# Variants of a minibinder against a bacterial SRPBCC domain-containing protein

Target, a bacterial SRPBCC domain-containing protein: MGVKPRRTRFGLFKGHVRSEPVDIDAPIERVWDILTDFERYGEWNPFTPSVTTNFEIGSPVELYVRMGHWRLKQVERIEVVEPPHVIAWSTTMGHRFLISALREQRLEAVGEGRCRYRTWDDFSGLLIPLVMLLFGGFVRRGFNDVARGLKTRAETVSAD

Starting binder: SLVRKAFLESKEQAEKLNKPKVAALLEEIAKYEEIEELAAEDADAFFQKFMSLFRKNVKPEDDN

The two are predicted to dock like this:
């Protein structure tokens, strides 16, 4: 069950948790519109059903996260916005060397009217072994739930 | 104990990075007699409690 941490070249532990990639039978621009319509996340995203942000680089993103028994509010920072392909946000929890995480979400066109979605976290810090031990499986399942929810939403909205 | 081991691994890394205040806190938490029982009962509550202790006791400027 788990993502095992690795040492960085600077002595911090690293961890990586990813979704399975999903192929979505919808144009990349439509999937991007769903992914960036944060007010409607509660309709399809069981992992982060509430997301609030002005979606500008350097600005905050407020997340309500559900994974397993874990329920928390997180405020992260928007790092990358490259429509229609990349969203990234990051956090530092506690001391800057204890836990840092960069969440990336990526879309790529894989044919006419089709695209592929992937999401992952890159973790760095002194507590990453503990984070992976306690929460790695829950985060992985949460990311898979996002990927599946996005696929279902995009393919259902097409039918409307 | 996997939980205690994870804290001790993090403590060793903090020592290598010359963060003795962080290392001391991690070692102290790793000594909690009931750490495994607390983590087994409710991992979310356990993690929130210990992250709260880090936020309370280790500031960004206290890394030595």
């Amino acid at each position: 069950m788990g993502v095992k941490p690795r040492r960085t070249r600077f002595g911090l532990f690293k961890g990586h948790v990813r979704s399975e990639p999903v192929d979505i039978d919808a144009p990349i621009e439509r999937v991007w519109d769903i992914l960036t319509d944060f007010e409607r996340y509660g309709e399809w995203n069981p992992f982060t059903p509430s997301v609030t942000t002005n979606f500008e680089i350097g600005s905050p993103v407020e997340l309500y996260v559900r994974m397993g028994h874990w329920r928390l509010k997180q405020v992260e920072r928007i790092e990358v916005v490259e429509p229609p392909h990349v969203i990234a946000w990051s956090t530092t929890m506690g001391h800057r060397f204890l836990i840092s995480a960069l969440r990336e979400q990526r879309l790529e066109a894989v044919g006419e009217g089709r695209c592929r979605y992937r999401t992952w976290d890159d973790f760095s810090g002194l507590l990453i072994p503990l984070v992976m031990l306690l929460f790695g499986g829950f985060v992985r399942r949460g990311f898979n739930d996002v990927a599946r929810g996005l696929k279902t939403r995009a393919e259902t909205v097409s039918a409307d | 104990s996997l939980v205690r081991k994870a804290f001790l691994e993090s403590k060793e890394q903090a020592e290598k990075l010359n963060k003795p205040k962080v290392a001391a806190l991690l070692e102290e938490i790793a000594k909690y007699e009931e750490i495994e029982e607390l983590a087994a009962e409710d991992a979310d509550a356990f993690f929130q409690k210990f992250m709260s202790l880090f936020r309370k006791n280790v500031k960004p400027e206290d890394d030595n």

All structures and shifts in binding were computed predictions, and none was checked by experiment.

## p.Phe54Asp

Replacing Phe54 with aspartate in binder helix 4 weakened predicted binding relative to the starting design. The change traded an aromatic ring for a short, charged side chain, but neither design could be placed reliably on the target, so contacts offered no explanation.

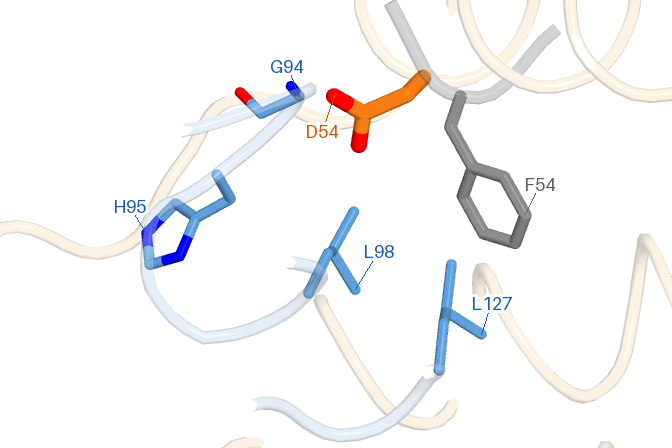
The p.Phe54Asp change, with the old side chain in gray, the new one in orange, and target Gly94, His95, Leu98 and Leu127 in blue. In every panel, a dashed line is a polar contact in that particular model; the text follows the consensus of the predictions, so the two can differ.

## p.Ser10Phe

Predicted binding was also weaker with p.Ser10Phe in helix 1. A bulky ring replaced a small side chain capable of hydrogen bonding, and the binding mode remained uncertain.

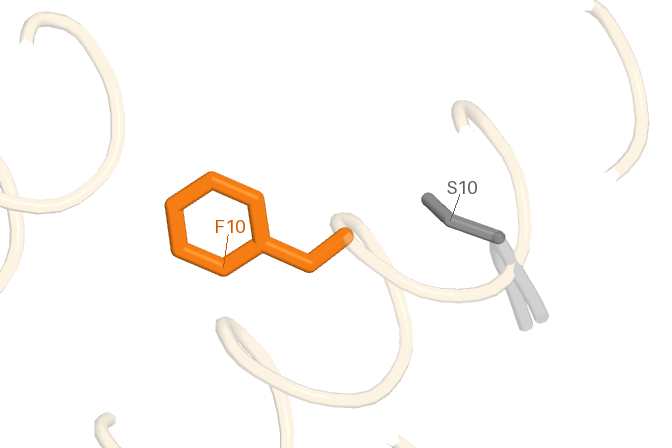
The p.Ser10Phe site, with the old binder overlaid on the new placement and no target residue close enough to draw.

## p.Ala14Leu

The helix 1 variant p.Ala14Leu was predicted to bind more weakly than the start. Leucine needs more room than alanine, but without a dependable complex, crowding was only a possibility.

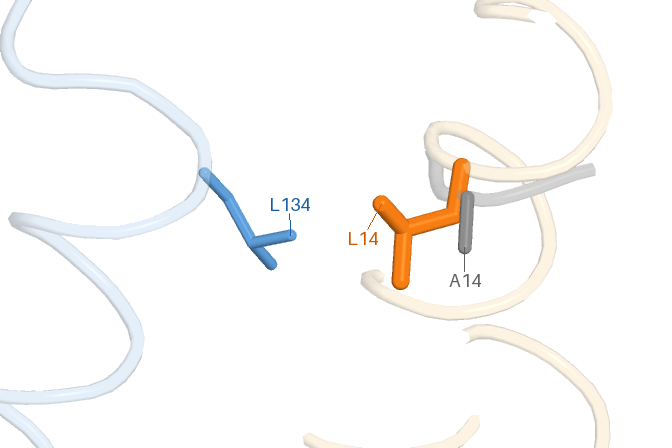
The p.Ala14Leu site and target Leu134, with the old binder overlaid on the new placement.

## p.Gln13Phe

Exchanging Gln13 for phenylalanine, again in helix 1, gave weaker predicted binding. The change removed an amide that can donate and accept hydrogen bonds, although no partners could be assigned in either design.

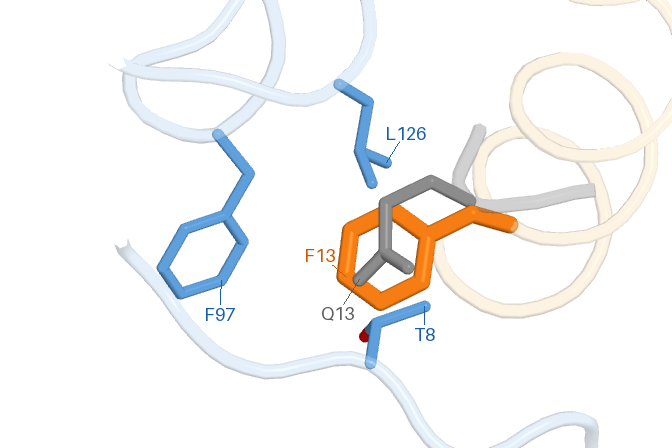
The p.Gln13Phe site and target Thr8, Phe97 and Leu126, with the two binders superimposed.

## p.Phe7Asp

With p.Phe7Asp, predicted binding weakened. Aspartate is charged and favors helices poorly, so it may have unsettled helix 1, but no reliable interface was available to inspect.

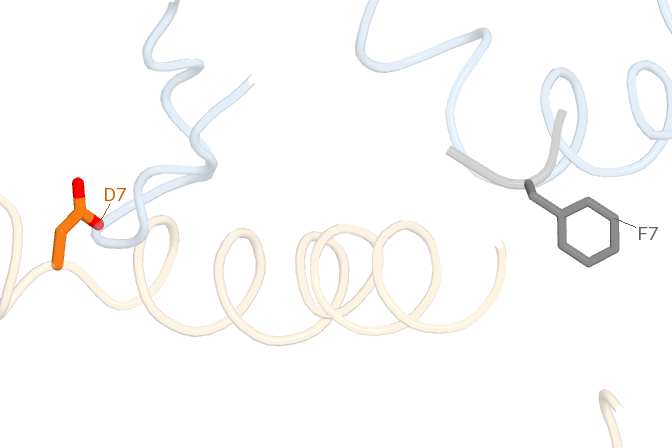
The p.Phe7Asp site in the superimposed binders, with no target residue within drawing distance.

## p.Phe47Lys

Lysine in place of Phe47 in helix 4 led to weaker predicted binding. A flexible, positively charged chain replaced a hydrophobic ring, and the docking stayed too uncertain to show a cause.

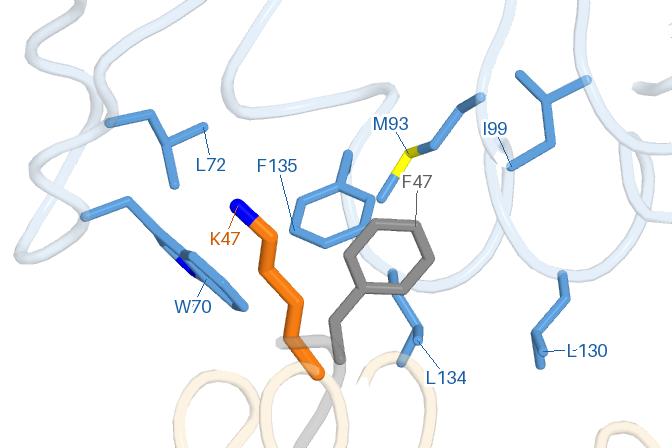
The p.Phe47Lys site with target residues including Met93, Ile99 and Phe135.

## p.Ser10Gln

The p.Ser10Gln variant was computed to bind more weakly, leaving the starting design as the current lead. Both glutamine and phenylalanine enlarged this helix 1 residue, which suggested a preference for a small side chain, though no trustworthy contacts were available to test the idea.

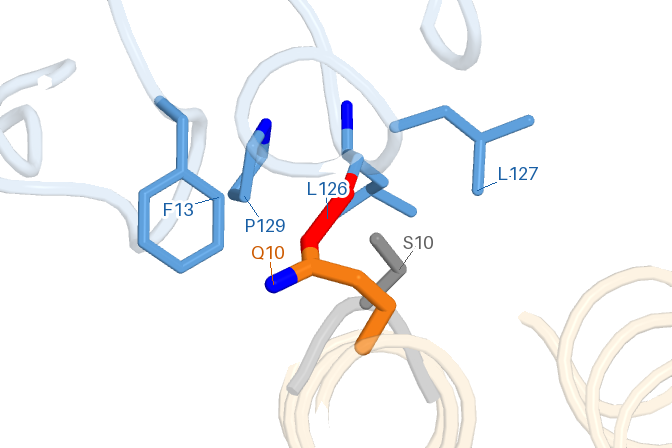
The p.Ser10Gln site with target Phe13, Leu126, Leu127 and Pro129.

## p.Asp44Met

Predicted binding became much stronger with p.Asp44Met in helix 4, and this variant became the current lead. The binder now adopted a well-defined position, with Met44 resting against target Trp70, Leu72 and Phe135. Burying aspartate among these nonpolar groups would mean stripping water from its charge, whereas flexible methionine could probably fit between them without that penalty.

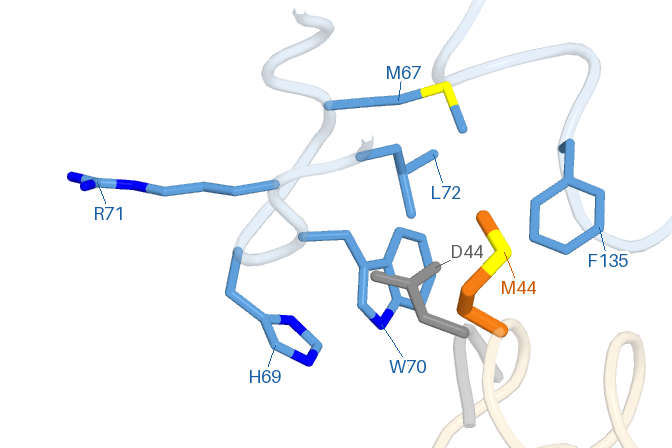
The p.Asp44Met site with target residues including Trp70, Leu72 and Phe135.

## p.Phe54Ser

Made on the Met44 background, p.Phe54Ser greatly weakened predicted binding. In the current lead, Phe54 of helix 4 lay against target loop residues Leu98 and Leu127; with serine, the binder no longer docked reliably. Together with the aspartate result, this implied a need for a large hydrophobic side chain.

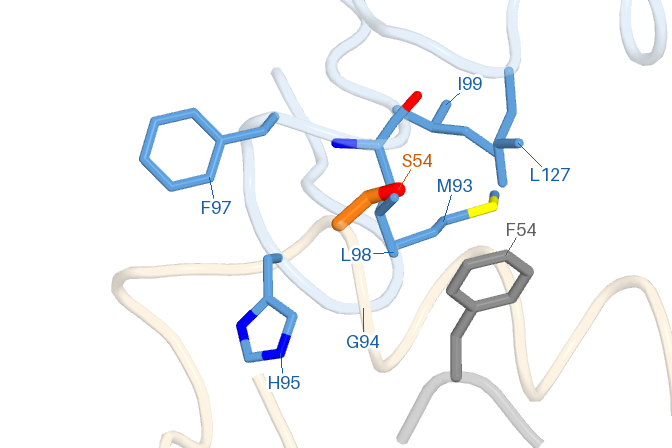
The p.Phe54Ser variant overlaid on the earlier complex, with target residues including Leu98 and Leu127.

## p.Phe50Tyr

The p.Phe50Tyr change in helix 4 left predicted binding essentially unchanged and was not retained. Phe50 had touched target Leu130, whereas tyrosine found no consistent partner. Binder Ala6 also lost target Leu130, while binder Phe47 gained target Val131, so the added hydroxyl may have redistributed packing at little net cost.

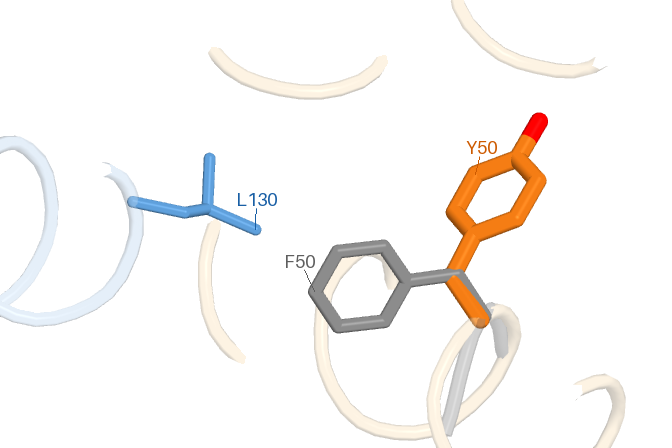
The p.Phe50Tyr site with target Leu130.

## p.Phe46Ile

Much weaker predicted binding followed p.Phe46Ile in helix 4. Phe46 had pressed against Leu134 in a target helix, and the variant lacked a dependable binding mode. Hydrophobicity alone appeared insufficient, perhaps because the shorter, β-branched isoleucine could not reproduce the ring's reach and flat shape.

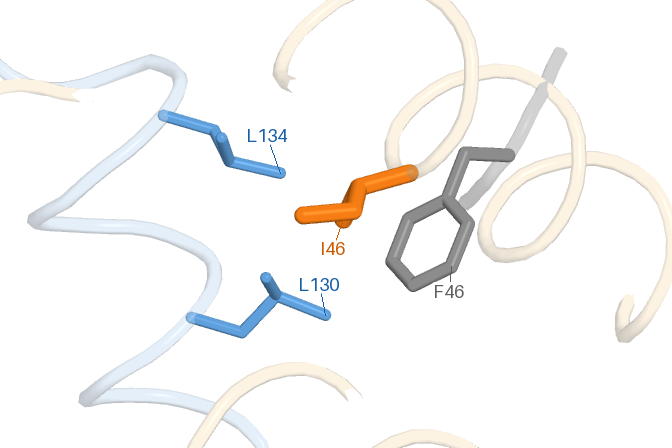
The p.Phe46Ile site with target Leu130 and Leu134.

## p.Phe47His

Histidine in place of Phe47 weakened predicted binding. The helix 4 phenylalanine had bridged target Met93, Ile99 and Phe135, while the smaller, more polar ring kept only Phe135. Elsewhere, binder Gln13 met target Arg7, and binder Lys16 brought a like charge near that arginine. As with lysine at position 47, polarity seemed poorly suited to a nonpolar site.

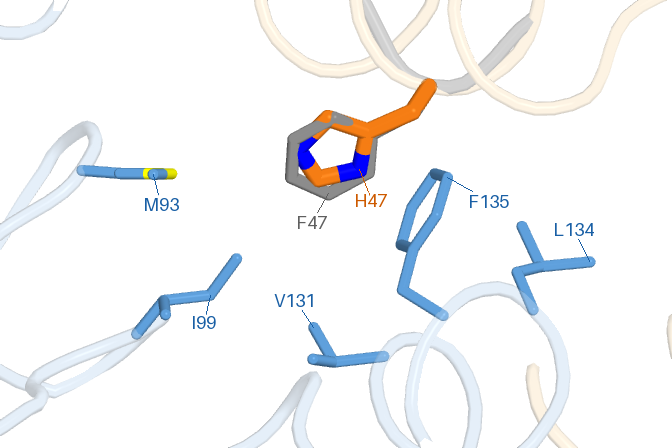
The p.Phe47His site with target residues including Met93, Ile99 and Phe135.

## p.Ala43Val

The p.Ala43Val variant was predicted to bind far more weakly. Ala43 in helix 4 had nestled among target Trp70, Leu134 and Phe135, and with valine the complex became uncertain. The space probably accommodated a methyl group but not a branched side chain.

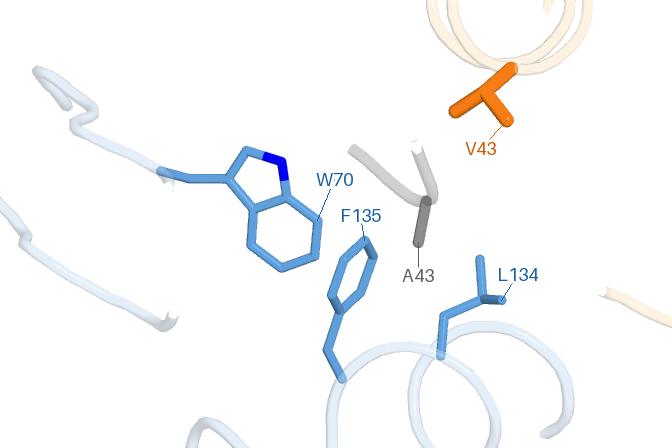
The p.Ala43Val variant overlaid on the earlier complex, with target Trp70, Leu134 and Phe135.

## p.Leu17Phe

Predicted binding was weaker after p.Leu17Phe in helix 1. Leucine had contacted target Phe10, Gly11, Leu12 and Leu126, but phenylalanine kept only Phe10 and Gly11. Binder Ala14 also parted from target Leu126, suggesting that the rigid ring held this stretch of helix away from the surface.

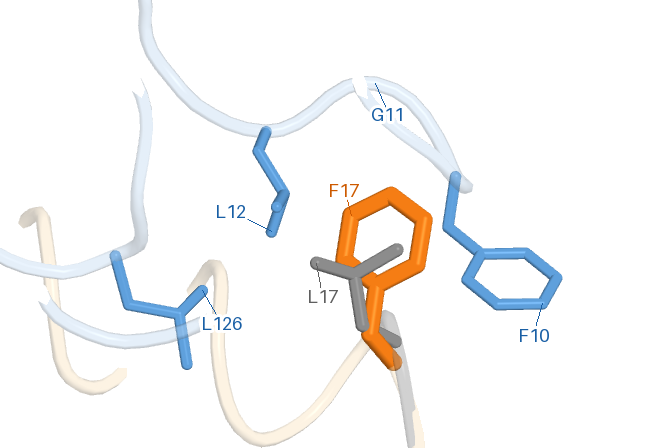
The p.Leu17Phe site with target Phe10, Gly11, Leu12 and Leu126.

## p.Lys19Leu

In a binder loop, p.Lys19Leu made predicted binding much weaker. Lysine had lain against target Phe97, whereas leucine only grazed target Leu98 and Leu126, and the binder shifted. Binder Leu2, Ala6 and Gln13 lost target Leu133, Leu130 and Phe13, respectively.

Binder Ala6 and Phe7 gained target Phe13 and Pro129, respectively, and binder Glu9 formed a salt bridge with target Arg7, but these evidently did not compensate. Lysine's long chain and positive tip can both suit an aromatic neighbor and may have helped to orient the binder.

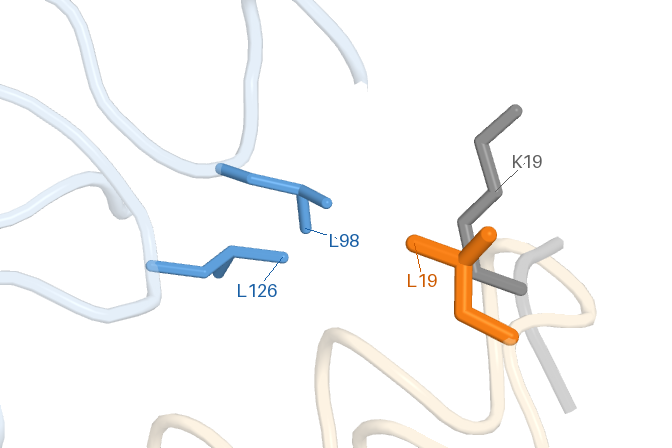
The p.Lys19Leu site and target Leu98 and Leu126, with the old binder overlaid on the new placement.

## p.Glu9Asp

Shortening Glu9 to aspartate made little difference to predicted binding, and the change was not kept. This helix 1 residue had only brushed target Phe13 and Pro129, and aspartate still brushed Phe13. With the charge preserved and the contact marginal, there was probably little to lose.

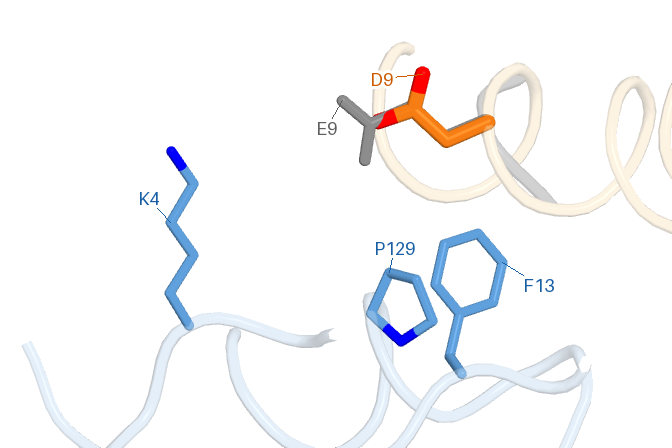
The p.Glu9Asp site with target Lys4, Phe13 and Pro129.

## p.Asp63Tyr

The p.Asp63Tyr change strengthened predicted binding and joined Met44 in the current lead. Aspartate, in the binder's C-terminal loop, had made no lasting contact, whereas tyrosine settled against target loop residues His95, Phe97 and Leu98. Binder Leu17 lost target Leu126, binder Phe54 lost target Leu127, and a backbone hydrogen bond from binder Val58 to target His95 disappeared. Covering the aromatic and nonpolar loop with a ring apparently outweighed these losses.

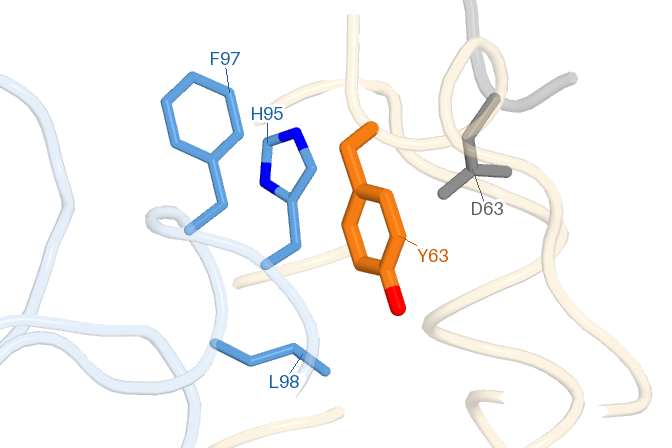
The p.Asp63Tyr site and target His95, Phe97 and Leu98, with the two binders superimposed.

## p.Lys16Glu

Predicted binding stayed about level with p.Lys16Glu, which was not carried forward. The helix 1 lysine had no persistent partner, and glutamate only skimmed target Arg9 and Phe10. Any attraction to the arginine was presumably too loose or too exposed to water to matter.

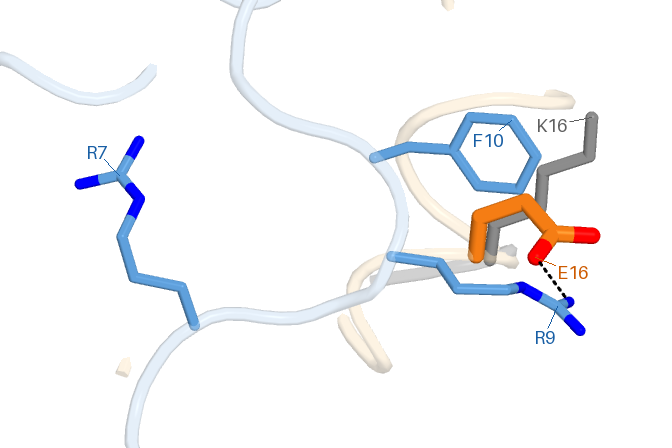
The p.Lys16Glu site with target Arg7, Arg9 and Phe10.

## p.Leu38Glu

Glutamate in place of Leu38 in helix 3 produced much weaker predicted binding. Leucine had not consistently touched the target, yet the variant could not be docked with confidence. Interface contacts did not explain this; the new charge may have disturbed the binder's own packing.

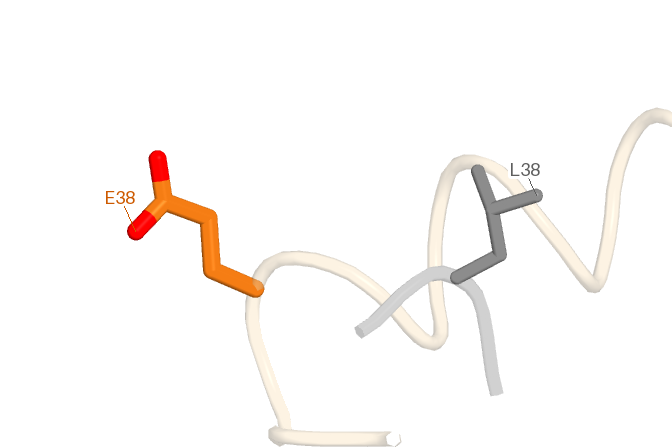
The p.Leu38Glu variant overlaid on the earlier complex, with no target residue near enough to show.

## p.Asp44Met + p.Asp63Tyr

The best design overall carried p.Asp44Met + p.Asp63Tyr. Its interface was modelled with confidence, and its predicted binding was much stronger than that of the start.

Final binder: SLVRKAFLESKEQAEKLNKPKVAALLEEIAKYEEIEELAAEDAMAFFQKFMSLFRKNVKPEDYN

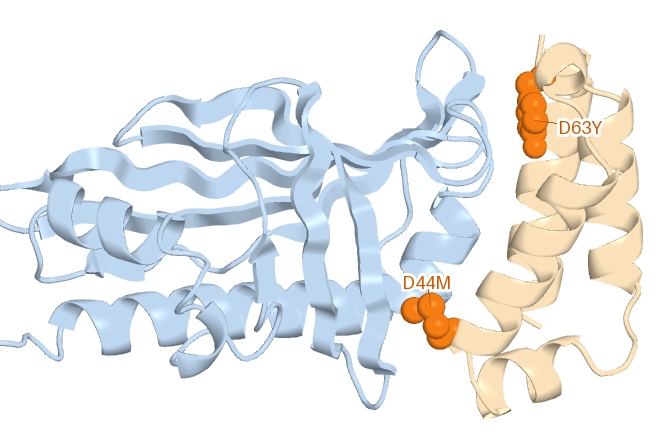
The whole final complex, with the target in pale blue, the binder in pale orange, and binder Met44 and Tyr63 as orange spheres.

The predictions favored a largely hydrophobic interface centered on binder helix 4. Position 44 did best with a flexible nonpolar chain against target Trp70, Leu72 and Phe135, beside a small alanine at 43. Phenylalanine was preferred at binder position 46 for target Leu134, at 47 for target Met93, Ile99 and Phe135, and at 54 for target Leu98. The target loop around Phe97 was best served by an aromatic ring at binder position 63 and lysine at 19.

In helix 1 of the final model, binder Ser10 and Gln13 formed hydrogen bonds to the backbones of target Leu126 and Gly11, respectively, while binder Ala14 touched target Leu126 and binder Leu17 touched target Gly11. This close fit may explain why larger residues were disfavored at each position. Binder Phe7 added a nonpolar contact with target Leu130.

The changes tried at binder positions 9, 16 and 50 were tolerated without benefit. The predictions argued against extra bulk at 10, 13, 14, 17 and 43, polar or charged replacements at 7, 47 and 54, branched aliphatic substitutes at 19 and 46, and a negative charge at 44 or, even without direct target contact, at 38.